Engineer: The target is a DUF1844 domain-containing protein from the FCB group of bacteria, possibly a single domain of it. Target sequence: MPVDKDLFLQLVIMFQTAAYQQMGKVKNPLTDKMEKDLAQAQFSIDMLGMLEEKTKGNLSEEEKKYLELALYELRMNYLDEVKKEGEGKSTETEKSS

The binder is an antibody Fv, numbered sequentially along each chain. Starting sequences: VH: QVQLVQSGAEVKKPGSSVKVSCKASGGSISKFVISWVRQAPGQGLEWMGWILSRKDYENYAQKFQGRVIITADESSNTAYMELNSLKSEDTAVYYCAKNLSDDGFYGIFDAANGLDIWGQGTMVTVSS VL: DIVLTQTPLSLPVSLGDQASISCRSSQSLNYFGFGDQLHWYLQKPGQSPKLLIYKASNRYSGVPDRFSGSGSGTDFTLKISRVEAEDLGVYFCSQNTHIYPSTFGAGTKLELK

In silico complex, binder last:
């Protein structure tokens, strides 16, 4: 496979992977443990958002589609993790019927 | 328990098309990556492509690009694979399979994971 | 495309033997902390393939612990500590990196000598 032609996609995947590790969705390969640091996850996602802005108009259709999908999925997963943390810290009980 | 049930065997003439269905139960297809794999008699496994139906995002093996169309219908919870311009070499069992999702992670990275739930296979015979 | 080379293509065994199957990738399958995206399947005659090992070393639910996967990067091994009759069939390795075409190895037939 021509690795040089896919360097942009590999860069995006690096930040996707970092963000998912930081959301506790993927094990840290050095420690083999699930880690969670939502502040770092937000930073990784923001870096990809910056990359999207700085590369606007300069991506192939494939690169553009992938980056848009990656950011969408990362942002949705991030919001879900923030919601889980808020629910986990709440002591209010919701009666299940 | 997710299950995938495929449409029945088909006999086709060269030059025609086939459309194989893959109905999911025990989970919403919109949460899965569905892959299509075929196996000619006595041969190994061959990837055809996959779909993430929630985003209408699909990927095809280069060998099948232009001949295969993979779609999904969320209302019927069914994925489809259509293979056009059939040749005798397309005689094979066609499988759909779900990519494994780790701990509720649903997204494009599931497409990189193993195929944990397989349909029963659909034999397509292209007689010359 | 990423090429997966399985060796051997045929592995005759006696029941109770240890078996070892190699899968070598033309490029690294390590995915930036997602681990190695190399998976192992067993296909018995007339059946759909079944997942054994995902991400190089993770045993899928219900798979006996006599199956183990190891390796990283480009070189991977599936081991069966004591072969049983139900283990006979064809073993495939596979890779997907979601942005490149997925591929399978050619298969290794585990059969009685």
């Amino acid at each position: 496979m021509p690795v040089d032609k896919d360097l942009f996609l590999q860069l995006v995947i690096m930040f996707q992977t970092a963000a998912y590790q930081q959301m506790g969705k993927v094990k840290n390969p050095l420690t083999d443990k699930m880690e969670k640091d939502l502040a770092q996850a937000q930073f990784s996602i923001d870096m990809l958002g910056m990359l999207e802005e700085k590369t606007k108009g300069n991506l192939s259709e494939e690169e553009k589609k992938y980056l848009e999908l990656a950011l969408y999925e990362l942002r949705m997963n991030y919001l879900d993790e923030v919601k889980k943390e808020g629910e986990g810290k709440s002591t209010e009980t919701e009666k299940s019927s | 328990q997710v299950q995938l049930v495929q449409s029945g065997a088909e006999v086709k003439k060269p030059g025609s098309s086939v459309k194989v269905s893959c109905k999911a139960s025990g989970g919403s297809i919109s949460k899965f990556v569905i892959s299509w794999v075929r196996q000619a008699p006595g041969q190994g496994l061959e990837w055809m492509g996959w779909i993430l139906s929630r985003k209408d995002y699909e990927n095809y093996a280069q060998k099948f690009q232009g001949r295969v169309i993979i779609t999904a219908d969320e209302s019927s919870n069914t994925a489809y694979m259509e293979l056009n311009s059939l040749k005798s070499e397309d005689t094979a069992v066609y499988y759909c399979a779900k990519n494994l999702s780790d701990d509720g992670f649903y997204g494009i990275f599931d497409a990189a994971n193993g195929l944990d739930i397989w349909g029963q296979g659909t034999m397509v015979t292209v007689s010359s | 495309d990423i090429v997966l080379t399985q060796t051997p293509l045929s592995l005759p065994v006696s029941l109770g033997d240890q078996a070892s199957i190699s899968c070598r990738s033309s490029q690294s399958l390590n995915y930036f902390g997602f681990g190695d995206q190399l998976h192992w399947y067993l296909q018995k005659p007339g059946q759909s393939p079944k997942l054994l090992i995902y991400k190089a070393s993770n045993r899928y639910s219900g798979v006996p612990d006599r199956f183990s996967g190891s390796g990283s990067g480009t070189d991977f091994t599936l081991k069966i500590s004591r072969v049983e009759a139900e283990d006979l069939g064809v073993y495939f390795c596979s890779q997907n990196t979601h942005i490149y075409p997925s591929t399978f190895g050619a298969g290794t037939k585990l059969e009685l000598k």

Where is the site?

Analyst: Mostly on helices, spanning target L9 to Y20 and E62 to N77, plus loop residues K25 and V26. I label binder residues heavy or light; the rest are the target's. All structures and binding effects here are computed estimates, untested by experiment.

Engineer: Heavy F105, in CDR-H3, lies against Y20. Light H98, in CDR-L3, contacts I13 and hydrogen-bonds to Y66. What would you expect from heavy F105L with light H98F?

Analyst: Weaker predicted binding, so the starting design remains the current lead. The mutant has no reliably modeled placement, leaving no contacts to explain the result.

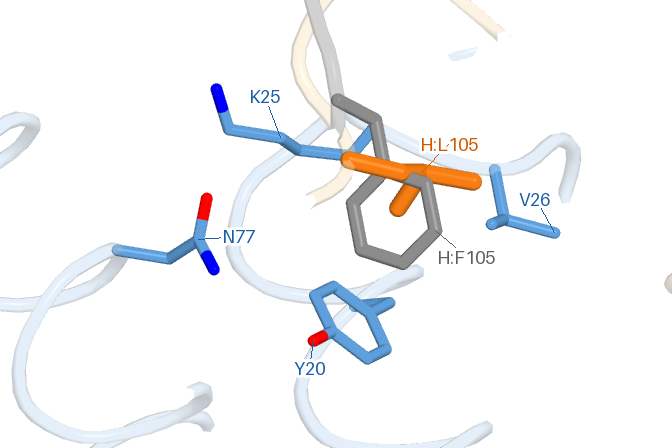
Heavy F105L near target Y20, K25, V26 and N77, with the old side chain gray, the new one orange and target residues blue. These views use one predicted model apiece and draw its polar contacts as dashes; the discussion ignores those that don't recur across predictions.

Engineer: Heavy K55, in CDR-H2, touches L69 and Y72; light F34, in CDR-L1, touches T17 and V26. How would you categorize heavy K55Y with light F34I?

Analyst: Affinity-enhancing, by prediction, and this becomes the current lead. Heavy Y55 keeps both neighbors and adds E73, while light I34 only grazes T17 and heavy L52 leaves L69. A ring may cover this helix better than lysine, though neither substitution is tested alone.

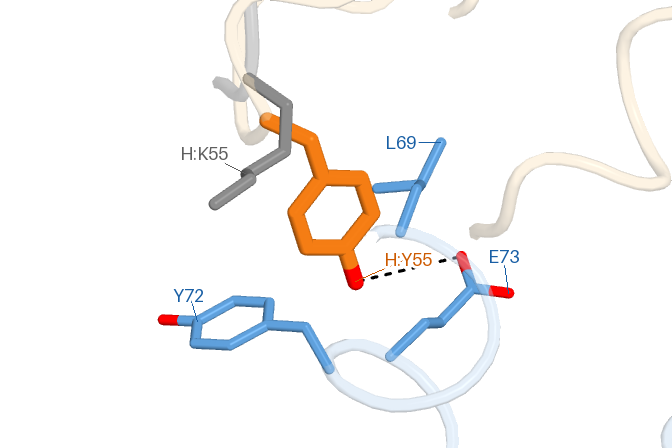
Heavy K55Y beside target L69, Y72 and E73.

Engineer: Heavy Y55 now meets L69, Y72 and E73, and heavy Y57 meets K65 and L69. Is heavy Y55F with heavy Y57R an upgrade or a downgrade?

Analyst: A predicted downgrade. The binder repositions, heavy F55 trades L69 for M76, and heavy R57 retains only L69. Arginine may be a poor neighbor for positively charged K65, and the missing hydroxyl at heavy 55 could also matter.

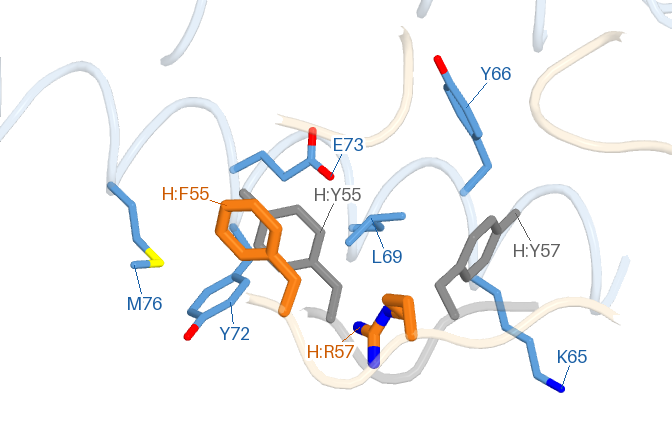
Heavy Y55F and Y57R with target K65, Y66, L69, Y72, E73 and M76.

Engineer: Heavy D56 brushes K65, and light I99 sits against L9, I13 and Y66. Is heavy D56Y with light I99L neutral?

Analyst: Yes, about neutral in the predictions, so the current lead stays. Heavy Y56 finds no consistent partner, and light L99 keeps L9 but swaps the others for E62 and E63. Light H98 loses I13 and its Y66 hydrogen bond, while light Y31 gains Q10 and light I34 gains I13. These exchanges may cancel.

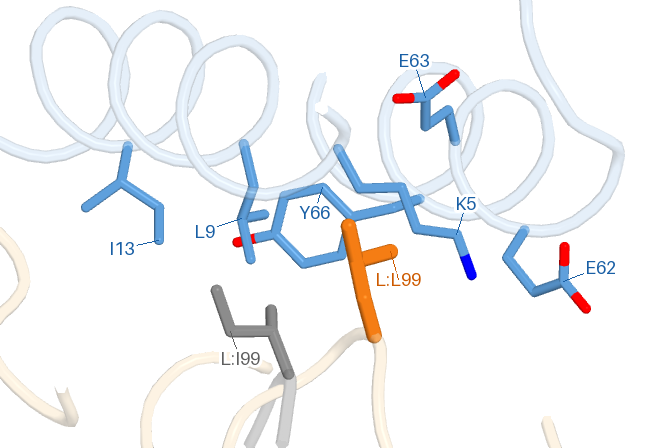
Light I99L among target K5, L9, I13, E62, E63 and Y66.

Engineer: Heavy Y57 touches K65 and L69, heavy F105 touches Y20 and K25, and heavy F109 spans I13, Q16, T17 and Y20. Light Y31 has no stable contact. I only have budget for improvements. Does heavy Y57W, F105L and F109I with light Y31M qualify?

Analyst: It qualifies; predicted binding rises, and all four carry forward. The binder resettles: heavy W57 adds Y66, heavy L105 adds V26, and light M31 reaches L9 and Q10. Heavy I109 keeps only Q16, and light H98 loses its Y66 hydrogen bond. Broader nonpolar coverage may outweigh the losses, but the credit is shared.

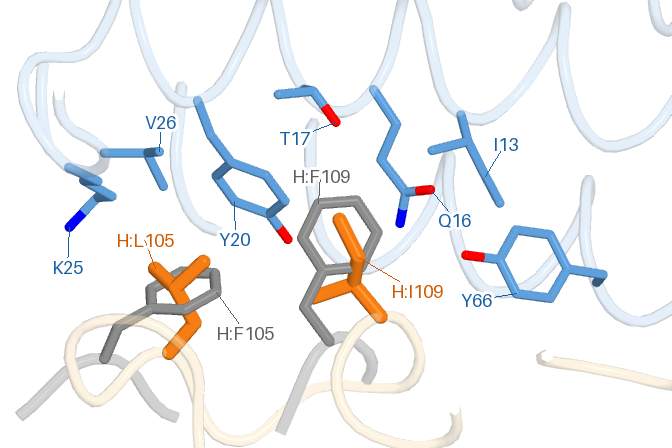
Heavy F109I and F105L with target I13, Q16, T17, Y20, K25, V26 and Y66.

Engineer: Heavy W57 covers K65, Y66 and L69, while heavy I109 touches Q16. Is heavy W57Y with heavy I109W a gain-of-binding mutant?

Analyst: No, it is predicted to lose a great deal. Heavy W109 reaches Q16, T17 and Y20, but heavy Y57 holds only L69, and light I99 also leaves Y66. Thinner packing around Y66 may be the cost.

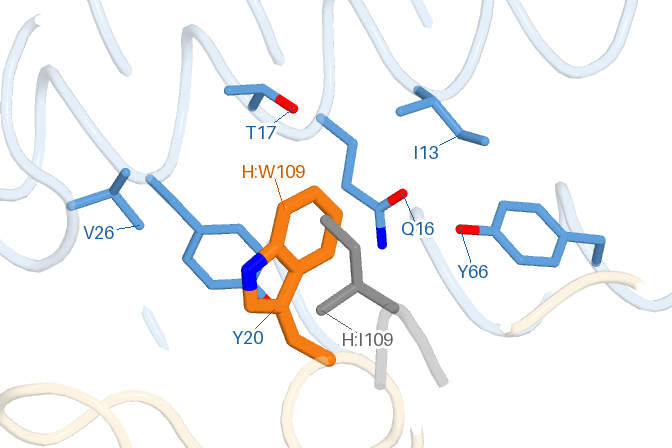
Heavy I109W among target I13, Q16, T17, Y20, V26 and Y66.

Engineer: Heavy I109 still touches just Q16, and light H98 rests on I13 and Y66. What would you expect from heavy I109W with light H98F?

Analyst: Much stronger predicted binding, making this the current lead. Heavy W109 lies against Q16, T17 and Y20 and hydrogen-bonds to Q16 and Y66, bridging the helices. Light F98 keeps the same neighbors, plausibly suiting their nonpolar surfaces now that histidine's hydrogen bond is already gone. Both substitutions appeared in weaker mutants, so context evidently matters.

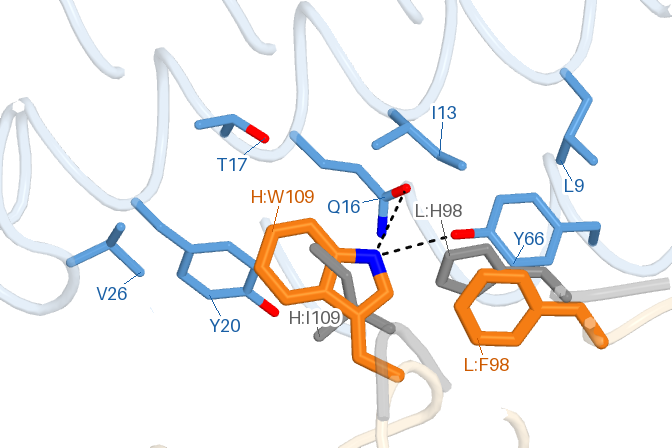
Heavy I109W and light H98F with target L9, I13, Q16, T17, Y20, V26 and Y66.

Engineer: Heavy Y55 contacts L69 and Y72 and now hydrogen-bonds to E73. Heavy D103 skims K25, heavy L105 meets Y20 and K25, and heavy W109 bridges Q16 and Y66. How would you categorize heavy Y55R, D103L, L105F and W109D together?

Analyst: Strongly affinity-reducing, by prediction. No dependable arrangement emerges, so contacts cannot explain it. Replacing two interface rings with charged groups is a plausible cause.

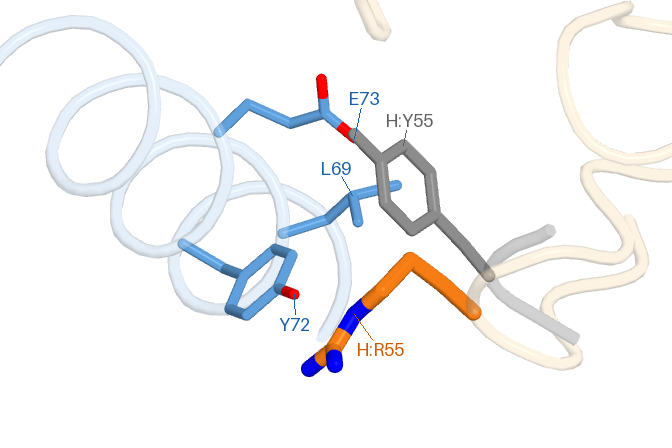
Heavy Y55R beside target L69, Y72 and E73.

Engineer: Heavy A111 makes no lasting contact; light Y100 touches V3 and hydrogen-bonds to D6. Is heavy A111I with light Y100E an upgrade or a downgrade?

Analyst: A predicted upgrade, and the new current lead. Neither new residue consistently touches the target, although light I34 regains I13. The contacts don't really explain the gain; an indirect effect on loop shape is possible.

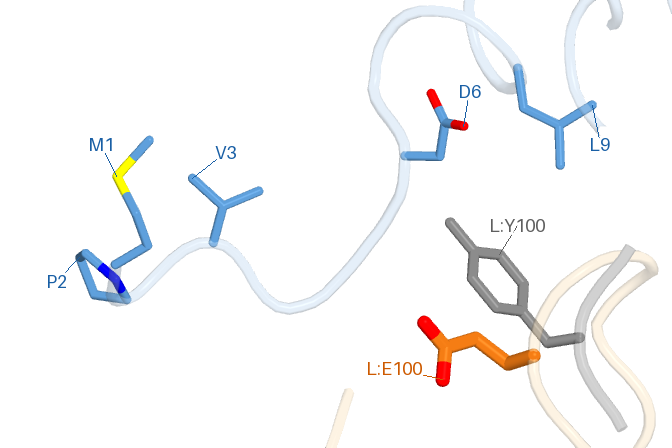
Light Y100E near target M1, P2, V3, D6 and L9.

Engineer: Heavy W57 lies across K65, Y66 and L69, and heavy A112 has no regular partner. Is heavy W57Y with heavy A112Y neutral?

Analyst: No, it's predicted to be very detrimental. Heavy Y112 reaches I13 and hydrogen-bonds to Y66, but heavy Y57 loses Y66. Heavy W109's hydrogen bonds disappear, as does light F32's backbone bond to Q10. The added ring may compete for Y66, or the smaller one may support it less well.

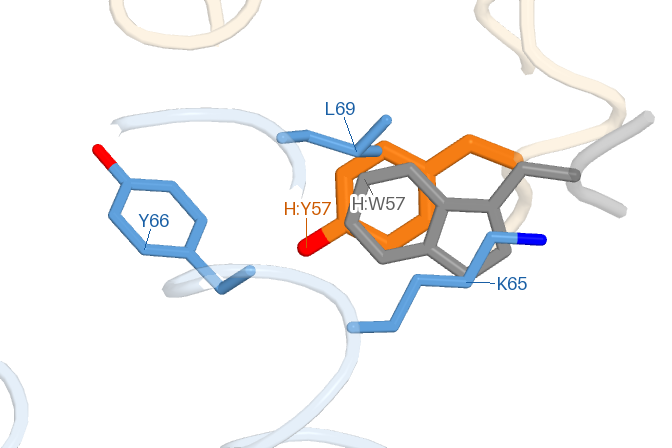
Heavy W57Y beside target K65, Y66 and L69.

Engineer: Heavy L105 meets Y20 and K25. Heavy W109 covers I13, Q16, T17 and Y20, hydrogen-bonding to Q16 and Y66. Does heavy L105M with heavy W109H make my budget?

Analyst: It doesn't; predicted binding falls. The binder moves, with heavy M105 adding V26 and heavy D103 hydrogen-bonding to the K27 backbone, but heavy H109 keeps only Y20. Histidine is probably too small to bridge the helices.

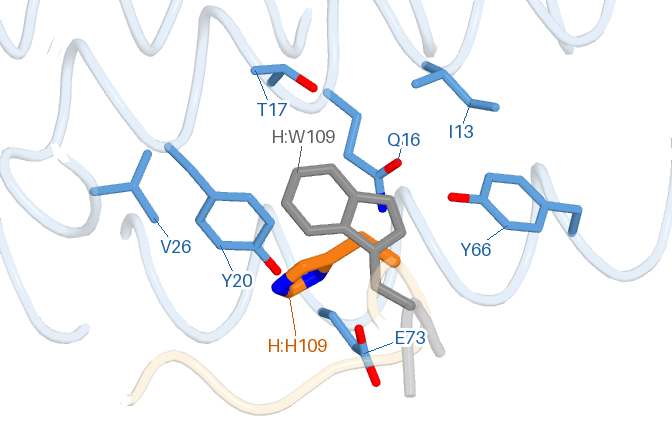
Heavy W109H among target I13, Q16, T17, Y20, V26, Y66 and E73.

Engineer: Light M31 lightly brushes Q10 and I13, and heavy W57 still contacts K65, Y66 and L69. Is heavy W57Y with light M31Y a gain-of-binding mutant?

Analyst: No, the predicted loss is large. Light Y31 sits more firmly on Q10 and I13, but heavy Y57 misses Y66 and heavy W109 again loses its hydrogen bonds. That suggests the two tryptophans work together around Y66.

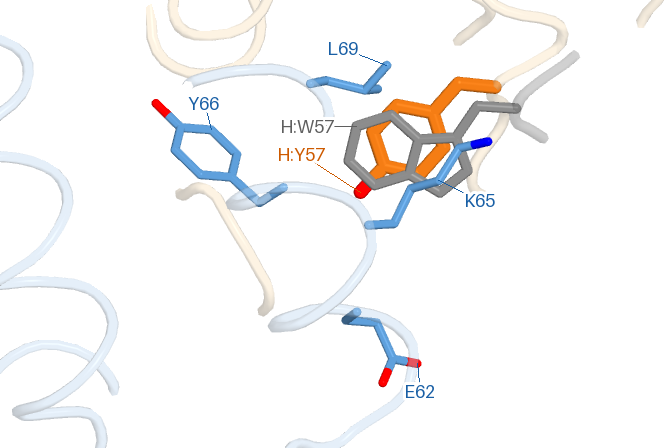
Heavy W57Y with target E62, K65, Y66 and L69.

Engineer: Heavy Y55 contacts L69 and Y72 and hydrogen-bonds to E73; heavy L105 touches Y20 and K25. What would you expect from heavy Y55M with heavy L105W?

Analyst: Much weaker predicted binding. Heavy M55 moves to E68 and L69, with a backbone hydrogen bond to K65, abandoning Y72 and E73. Heavy W105 adds N77, while light F32 loses its Q10 bond. Losing tyrosine's ring and hydroxyl may hurt, as may the extra bulk at heavy 105.

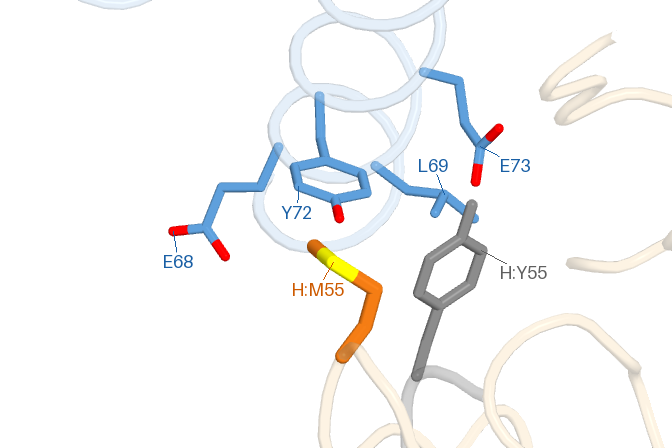
Heavy Y55M beside target E68, L69, Y72 and E73.

Engineer: Light F32 touches M14 and bonds to Q10 through its backbone; light T97 has no persistent contact. How would you categorize light F32T with light T97I?

Analyst: Affinity-reducing in the predictions. Light T32 keeps M14 but loses the Q10 bond, light I97 remains unengaged, and heavy W109's hydrogen bonds vanish. Either substitution may disturb how the loops sit.

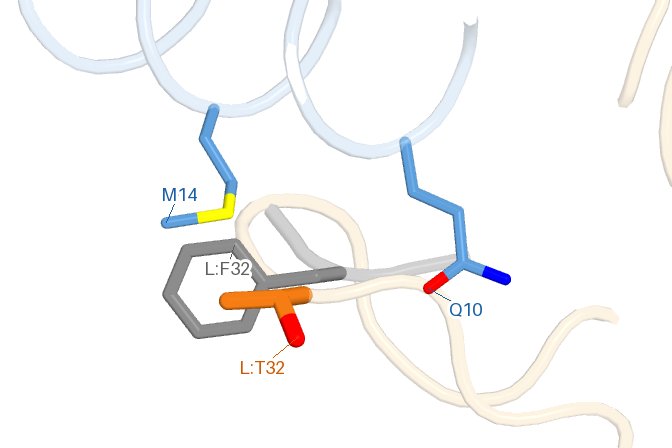
Light F32T beside target Q10 and M14.

Engineer: Light F98 contacts L9, I13 and Y66, and heavy W57 contacts K65, Y66 and L69. Is heavy W57Y with light F98V an upgrade or a downgrade?

Analyst: A steep predicted downgrade. Heavy Y57 gains a hydrogen bond to E62 but loses Y66, light V98 loses L9, and the hydrogen bonds from heavy W109 and light F32 go. Smaller side chains probably underfill this surface. Every W57Y mutant loses that Y66 contact and fares far worse, which implicates the substitution without isolating it.

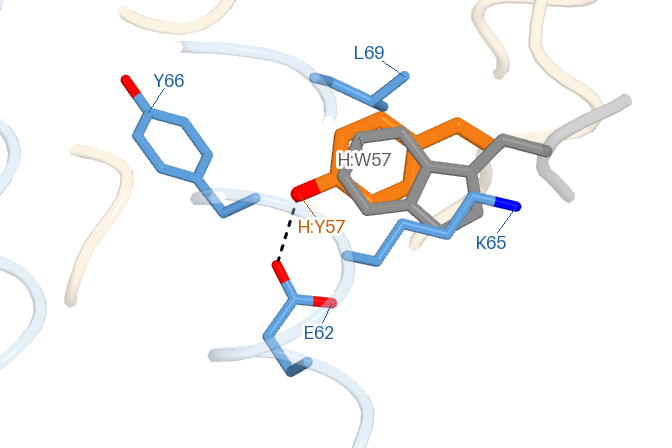
Heavy W57Y near target E62, K65, Y66 and L69.

Engineer: Which design is best overall?

Analyst: The current lead, with heavy K55Y, Y57W, F105L, F109W and A111I, and light Y31M, F34I, H98F and Y100E. It is predicted to bind far better than the start, with a confidently modeled interface. Final sequences: VH: QVQLVQSGAEVKKPGSSVKVSCKASGGSISKFVISWVRQAPGQGLEWMGWILSRYDWENYAQKFQGRVIITADESSNTAYMELNSLKSEDTAVYYCAKNLSDDGLYGIWDIANGLDIWGQGTMVTVSS VL: DIVLTQTPLSLPVSLGDQASISCRSSQSLNMFGIGDQLHWYLQKPGQSPKLLIYKASNRYSGVPDRFSGSGSGTDFTLKISRVEAEDLGVYFCSQNTFIEPSTFGAGTKLELK

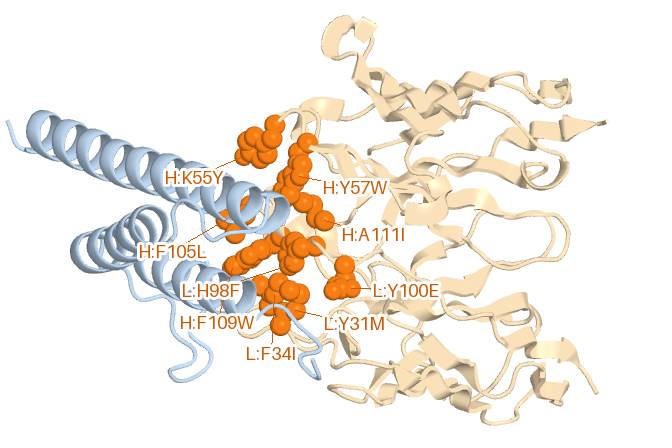
The whole final complex, with the target pale blue, the binder pale orange and side chains that differ from the start as orange spheres.

Engineer: What does this target want from a binder?

Analyst: The predictions favor large aromatics around Y66: tryptophan at heavy 57 across K65, Y66 and L69, tryptophan at heavy 109 hydrogen-bonding to Q16 and Y66, and phenylalanine at light 98 against L9, I13 and Y66. They favor tyrosine at heavy 55 for L69, Y72 and E73, and phenylalanine at light 32, by Q10 and M14. Aliphatic side chains complete the interface: heavy L105 by Y20, heavy I108 along Y66 to E73, light I34 by I13 and light I99 by L9.

Since substitutions came in groups, individual preferences are inferences. The predictions argue against shrinking these aromatics, putting charges at heavy 57 or 109, or gaining contacts elsewhere at the expense of heavy W109's hydrogen bonds.